The target is a tetratricopeptide repeat protein from Methanoregula.

Target sequence: MEWIYAKGIPIEAQYLYRKALDYSQRGRDDEALKYLRQSVIIAPGYAKAFFEMGNCCARLGRFDEAREKYERATHIDPRVPAHA

Starting nanobody, numbered sequentially along the chain: QVQLVESGGGSVQAGGSLRLSCAASGKTLSSFVIGWFRQAPGKEREGVAALTPRVGFAYYADSVKGRFTVSLDNAKNTVYLQMNSLKPEDTALYYCAASSGGLRLGLGPELYDYWGQGTQVTVSA

Predicted complex (target, then binder):
Amino acid sequence: MEWIYAKGIPIEAQYLYRKALDYSQRGRDDEALKYLRQSVIIAPGYAKAFFEMGNCCARLGRFDEAREKYERATHIDPRVPAHA
Amino acid sequence: QVQLVESGGGSVQAGGSLRLSCAASGKTLSSFVIGWFRQAPGKEREGVAALTPRVGFAYYADSVKGRFTVSLDNAKNTVYLQMNSLKPEDTALYYCAASSGGLRLGLGPELYDYWGQGTQVTVSA
């Protein structure tokens, strides 16, 4: 199965990312993480999805995990927060 | 309610260093996301650095990475921006900002609730 891409990221991964943001905005960070994990499986180079995983983890008090996700996001794309 | 006051700005020649301070009153900064921003004349305000003390992570804009370091002194409730190897393009009014909501790290100014008045940094060639 071939993915349809926008801005170098599969559309399916972007949809999952946006769905996760909706859950996160409603304070449901565990559910947001579920969709973000699926998003980065499809798109392992999706830096802002890893960054949002960091945000979700931080809000859940999982600070070591948050740091790991932030580090991974910035390793992939050092400018990721500037595009948020 | 928190109030932020920046200080430490000034004039320096290219290659020099300055350390900016952002003293907070009202609430402790350790539970906030803290950002440094700058605005040059005729340009939009841009994020320079962000820090989440609880997570222990700092993020920097590409233009300053390796030259600027952000840190927090909990005892003084003060955030610092150490600026080394300064360039003329670093000339700007520098702002400290803080966000109490949501623990969302980022360089977007819309993420921040509290802002200082700014401190001027001028770097001559």

Structures and outcomes alike are computed rather than measured, with each effect judged by comparing predicted interfaces.

Q: In the binder's CDR3, G102 hydrogen-bonds through its backbone to target R59. What does G102->R do?

A: Predicted affinity increases, and this design becomes the current lead, on which further mutations are made. The arginine hydrogen-bonds to target S24 and lies against target R59, while binder L103 trades its packing against R59 for a backbone hydrogen bond. These gains apparently outweigh having two positive charges close together.

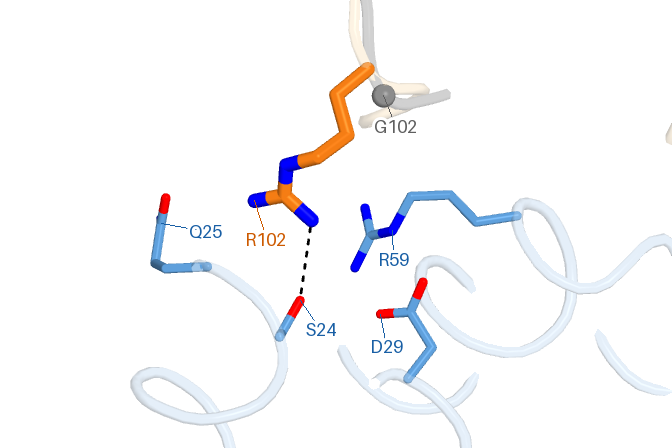
G102->R is shown with the old residue in gray, the new one in orange, and target S24, Q25, D29 and R59 in blue. Here and below, any dashes link polar atoms that lie close in one sampled model; only those that persist from model to model count as bonds in the text.

Q: Binder Y59, in CDR2, touches target T74 and hydrogen-bonds to the backbone of P78, while binder R102 engages target S24 and R59. How does Y59->F + R102->L compare?

A: It is predicted to bind more weakly, so the current lead stays. F59 meets target P81, binder F57 picks up T74, and L102 still touches target R59. Both side-chain hydrogen bonds disappear, as does binder L103's backbone bond, so either mutation could be responsible.

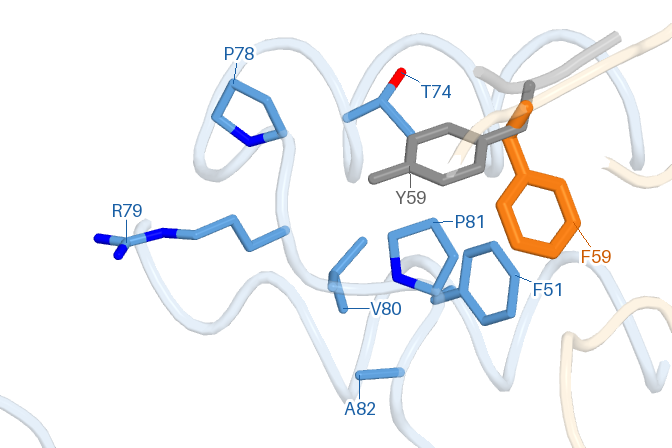
Y59->F is shown with target T74, P78 and P81.

Q: In CDR3, R104 only grazes target N55, and G106 has no lasting contact. What follows from R104->G + G106->S?

A: The modelled interface deteriorates. G104 makes only faint contacts, S106 finds no partner, and binder L103 loses its bond to target R59. Moving a glycine may change the shapes the loop prefers.

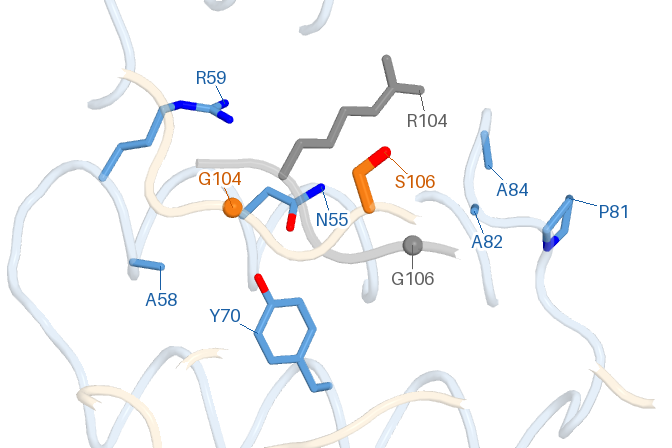
R104->G + G106->S appears with target N55, R59 and Y70.

Q: F57 in CDR2 rests against Y70 and E71 on a target helix. What is the effect of F57->L?

A: Predicted affinity is far lower, and the binder can no longer be placed reliably. Leucine is also hydrophobic, which suggests that the size and flat face of the ring matter here.

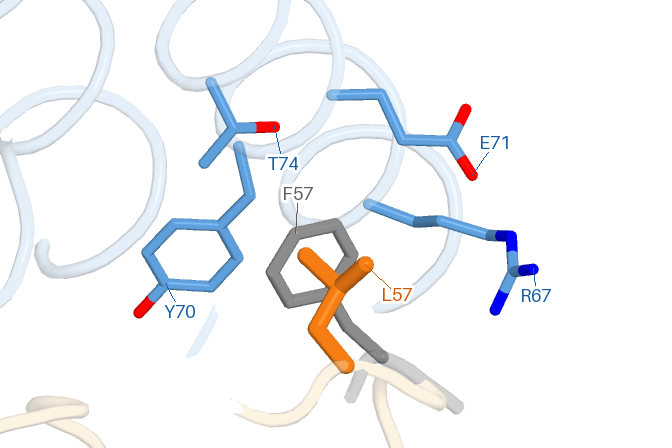
F57->L is shown beside target Y70 and E71.

Q: In CDR3, L103 contacts target A58 and L105 contacts target F51 and Y70, while their backbones bond to target R59 and N55, respectively. How does L103->G + L105->Y fare?

A: The calculation disfavors it. Y105 keeps both aromatic neighbors, but the A58 contact and both backbone bonds are gone. Glycine may loosen the loop, or the tyrosine hydroxyl may fit poorly.

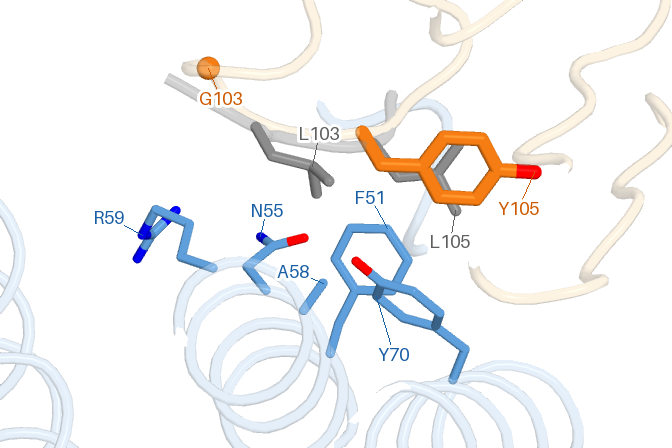
L103->G + L105->Y appears with target F51, N55, A58, R59 and Y70.

Q: L107 in CDR3 brushes target A82. What happens with L107->W?

A: Predicted affinity decreases. Tryptophan makes the same marginal contact, so the contacts do not explain the result.

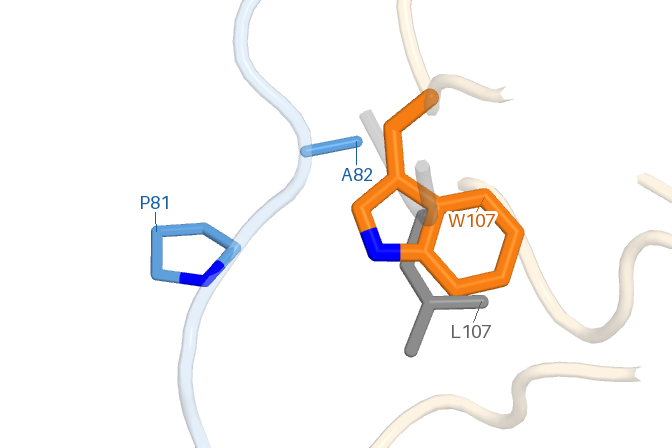
L107->W is shown near target P81 and A82.

Q: G56 in CDR2 lightly touches target R67, as binder L107 does target A82. What about G56->E + L107->W?

A: This design is predicted to bind more weakly than the current lead. E56 forms a salt bridge with R67, W107 settles against A82, and binder R104 leans on target N55. The added contacts may fail to offset the tryptophan, which is disfavored alone, or losing the glycine may carry its own cost.

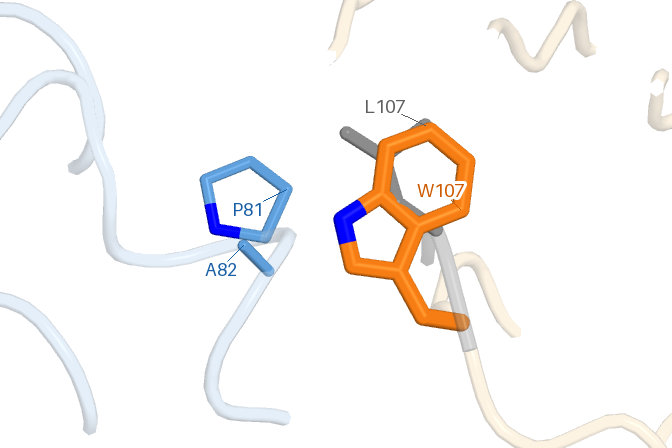
The L107->W mutation of this pair appears with target P81 and A82.

Q: Binder R102 bonds to target S24 and lies against the like-charged target R59. What does R102->M do?

A: Predicted affinity is lower. Methionine keeps the R59 contact without the repulsion, and binder R104 gains a salt bridge to target E52, but the S24 bond is lost. Arginine's polar tip seems worth its charge in this setting.

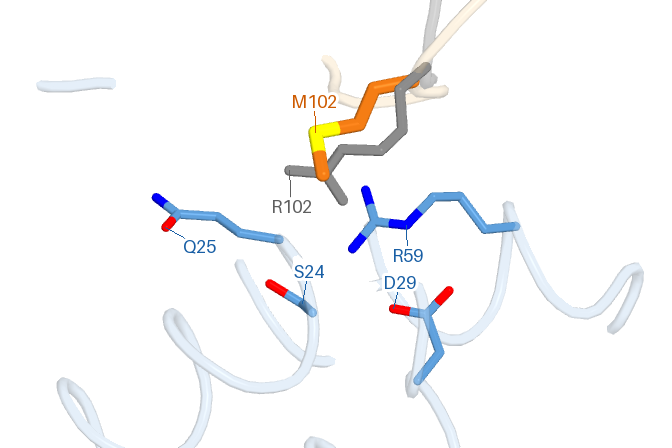
R102->M is shown with target S24 and R59.

Q: In CDR2, R54 leans on target F63, and F57 on target Y70 and E71. How does R54->V + F57->R compare?

A: It is strongly disfavored by the calculation, which finds no dependable binding arrangement. Losing the ring at 57 is a plausible cause, given F57->L, although V54 may contribute.

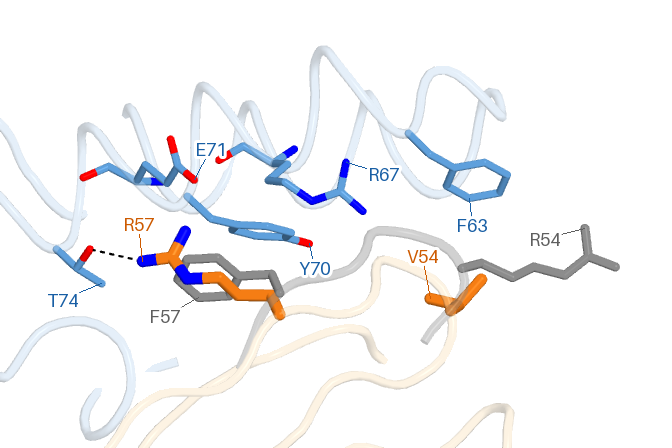
R54->V + F57->R appears with target F63, Y70 and E71.

Q: Binder L103 touches target A58 and bonds to target R59, whereas binder G106 has no regular partner. What comes of L103->P + G106->V?

A: The design is predicted to bind more weakly. Proline keeps the backbone bond and rests on R59 instead of A58, V106 makes no stable contact, and binder F57 gains target T74. The lost A58 contact or a stiffer loop could account for the result.

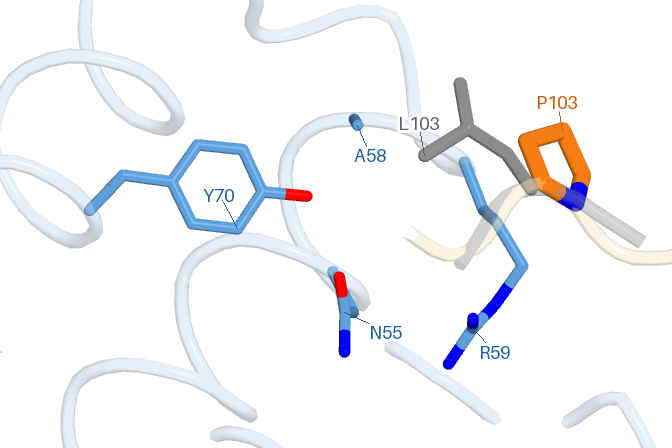
L103->P is shown beside target A58 and R59.

Q: Binder R54 contacts target F63, and binder L105 sits against target F51 and Y70 with a backbone bond to N55. What does R54->K + L105->F do?

A: The modelled interface improves, and both mutations join the current lead. Each position keeps its partners, binder Y59 gains target A82, and binder G108 forms a backbone-to-backbone hydrogen bond with target A84. Phenylalanine plausibly suits its aromatic neighbors, but its effect cannot be separated from the lysine's.

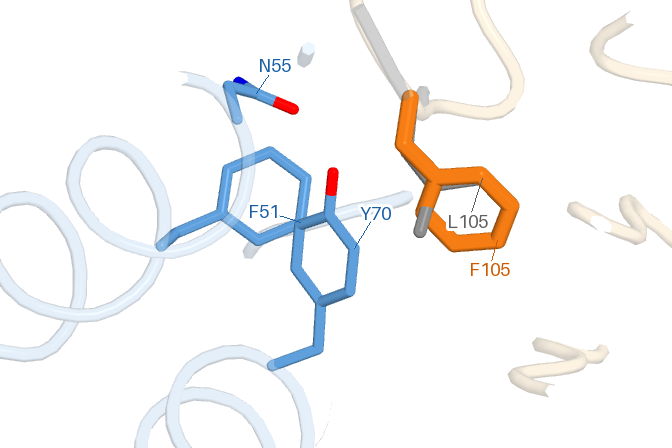
L105->F appears with target F51, N55 and Y70.

Q: V55 in CDR2 nestles among target A66, R67 and Y70, with a backbone bond to R67, and binder F105 engages target F51, Y70 and N55. How does V55->I + F105->H fare?

A: Predicted affinity decreases sharply, and no trustworthy complex emerges. Isoleucine may crowd a snug site, or histidine may be too polar for the aromatic patch.

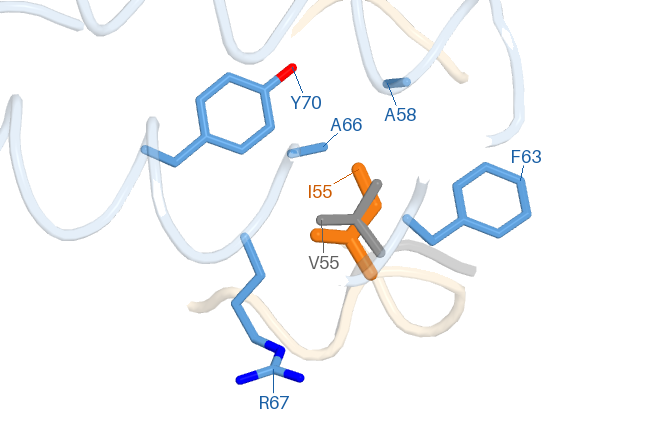
V55->I is shown among target A66, R67 and Y70.

Q: Binder G106 now skims target P81 and A84. What is the effect of G106->A?

A: The calculation disfavors it. Alanine makes the same light contacts, but binder G108 loses its bond to A84. The loop may need glycine's small size or backbone freedom, consistent with the designs containing S106 and V106.

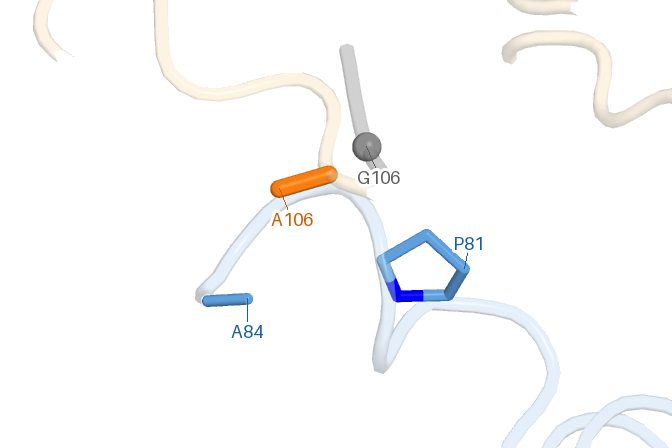
G106->A appears near target P81 and A84.

Q: Binder R102 engages target S24 and R59, and binder F105 meets target F51, Y70 and N55. What happens with R102->G + F105->I?

A: This design is predicted to bind far more weakly. I105 still touches both rings, but G102 hardly reaches R59, and the bonds to S24 and N55 vanish. Binder L103, L107 and G108 also lose backbone bonds to target R59, P81 and A84, suggesting that the pair unseats much of CDR3.

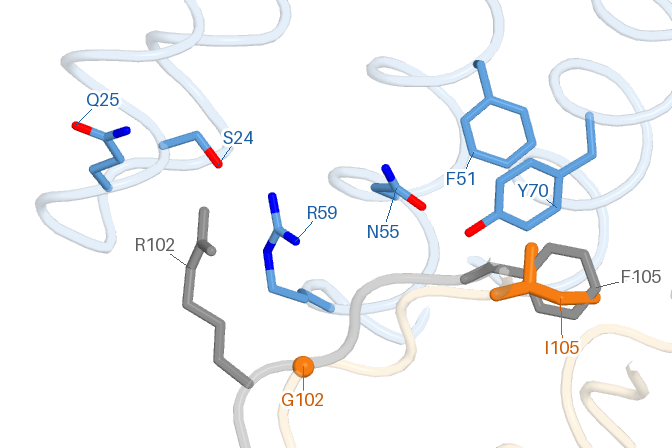
R102->G + F105->I is shown with target S24, F51, N55, R59 and Y70.

Q: The binder's own A58, in CDR2, has no persistent contact, and G108 in CDR3 bonds to the backbone of target A84. How does A58->S + G108->R compare?

A: It is predicted to bind more tightly and becomes the current lead. R108 lies along target H83 and A84 and bonds to the A84 backbone, while binder F105 gains target P81. Binder R102 gives up a bond to target S24, and L107 its contact with target A82. Since S58 has no steady partner, R108 is the likelier contributor, though neither is tested alone.

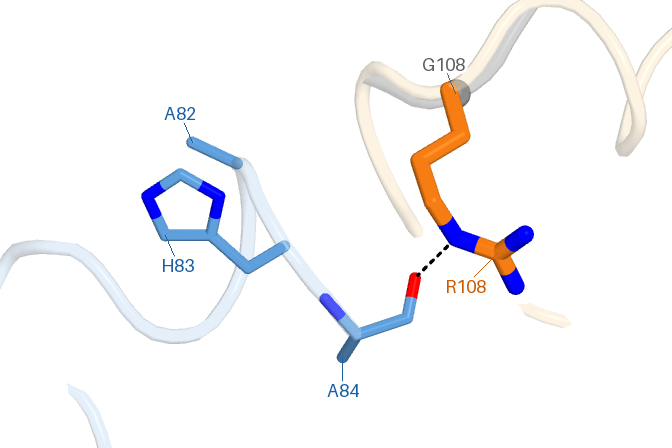
G108->R appears with target A82, H83 and A84.

Q: In CDR3, R104 grazes target N55, R59 and A84, and E110 makes no consistent contact. What does R104->Y + E110->G do?

A: Predicted affinity is lower. Y104 only brushes target E52, N55 and R59, and G110 remains unengaged, so the contacts offer no clear explanation.

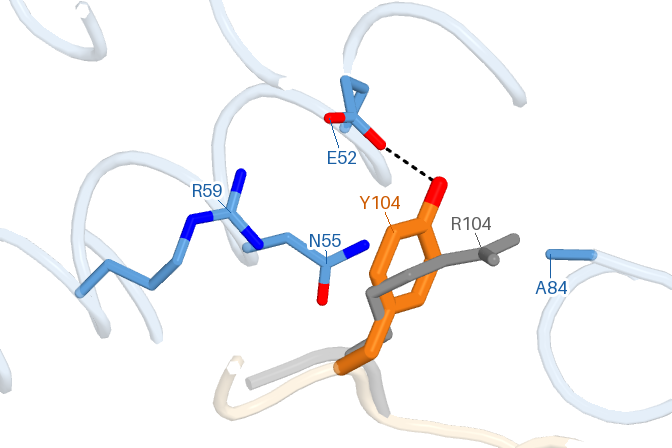
R104->Y is shown with target E52, N55 and R59.

Q: Binder V55 fits against target A66, R67 and Y70, while binder Y59 bonds to target P78 and touches P81 and A82. What follows from V55->T + Y59->R?

A: The modelled interface deteriorates severely, leaving the binder's placement uncertain. Threonine brings a hydroxyl to a site of nonpolar packing, and arginine replaces a ring with a flexible, charged chain. Either could undermine CDR2's hold.

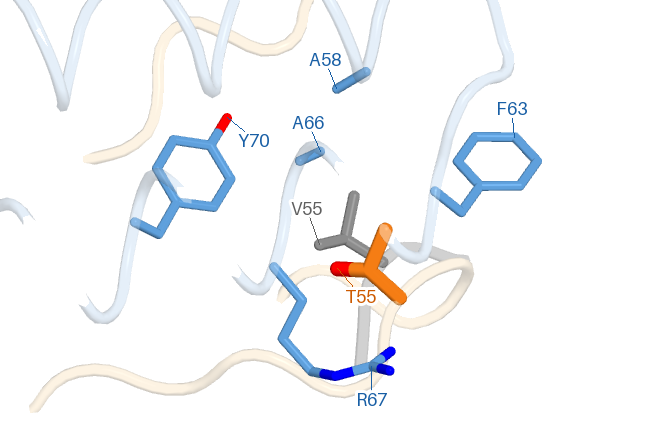
V55->T, laid onto the earlier design's pose, appears with target A66, R67 and Y70.

Q: Binder F57 covers target Y70 and E71, and binder Y59 meets target P78, P81 and A82. How does F57->Y + Y59->R fare?

A: Predicted affinity is much lower, with no reliable docking. Both designs containing Y59->R behave this way, which casts suspicion on that mutation without isolating it.

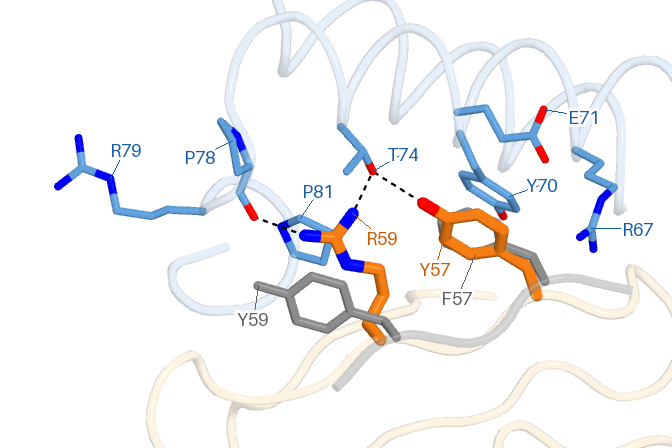
F57->Y + Y59->R is shown with target Y70, E71, P78 and P81.

Q: Binder R104 has only glancing contacts with target N55, R59 and A84. What does R104->Y do alone?

A: It is disfavored by the calculation. Tyrosine rests against target R59, but binder R108 loses contact with target H83. Arginine may help through longer-range attraction to target E52, with which it pairs in some designs.

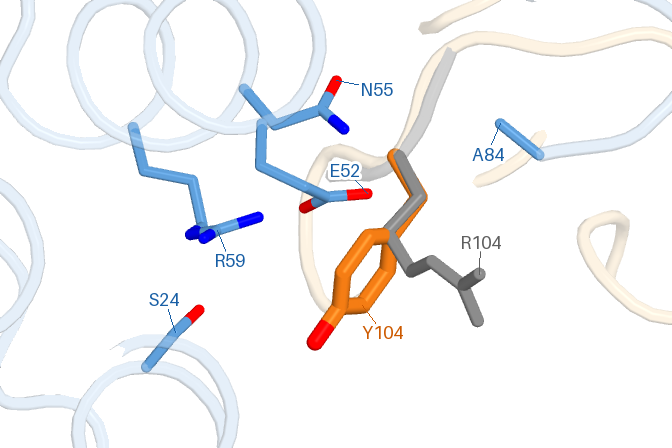
R104->Y appears with target E52, N55, R59 and A84.

The best design overall carries R54->K + A58->S + G102->R + L105->F + G108->R. It is predicted to bind far more tightly than the starting nanobody, and its interface is modelled with confidence.

Final sequence: QVQLVESGGGSVQAGGSLRLSCAASGKTLSSFVIGWFRQAPGKEREGVAALTPKVGFSYYADSVKGRFTVSLDNAKNTVYLQMNSLKPEDTALYYCAASSGRLRFGLRPELYDYWGQGTQVTVSA

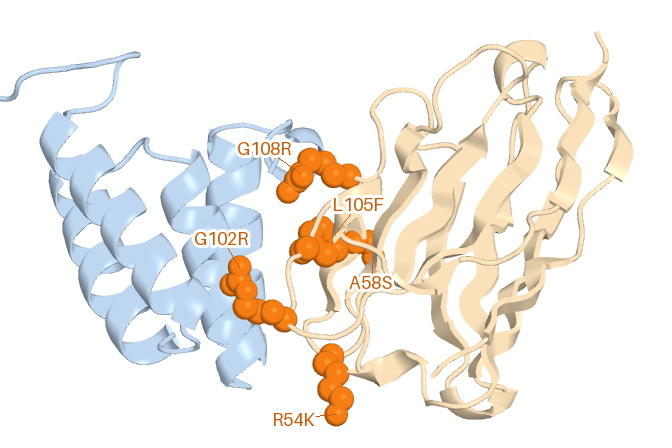
The whole final complex shows the target in pale blue, the binder in pale orange, and side chains that differ from the start as orange spheres.

Against this target, the predictions favor a binder that grips with both CDR2 and CDR3. In CDR2, they favor a compact valine at 55 against target A66, R67 and Y70, phenylalanine at 57 over target Y70 and E71, and tyrosine at 59, whose hydroxyl can reach the backbone of target P78. A long lysine or arginine at 54 covers target F63.

In CDR3, they favor arginine at 102 beside target R59 despite the like charge, leucine at 103 on target A58, and a nonpolar residue at 105 against target F51 and Y70. Phenylalanine at 105 and arginine at 108, along target H83 and A84, are each favored as part of a pair. Backbone hydrogen bonds to target N55, R59 and P81 appear to seat the loop, and binder R104 and G106 are best retained despite their light contacts.

The predictions argue most strongly against disturbing binder positions 55 and 57 or placing arginine at 59, although only F57->L is tested alone. They also disfavor hydrophobic replacements at 102, tyrosine at 104, a side chain at 106 and tryptophan at 107, even in designs that gain new contacts.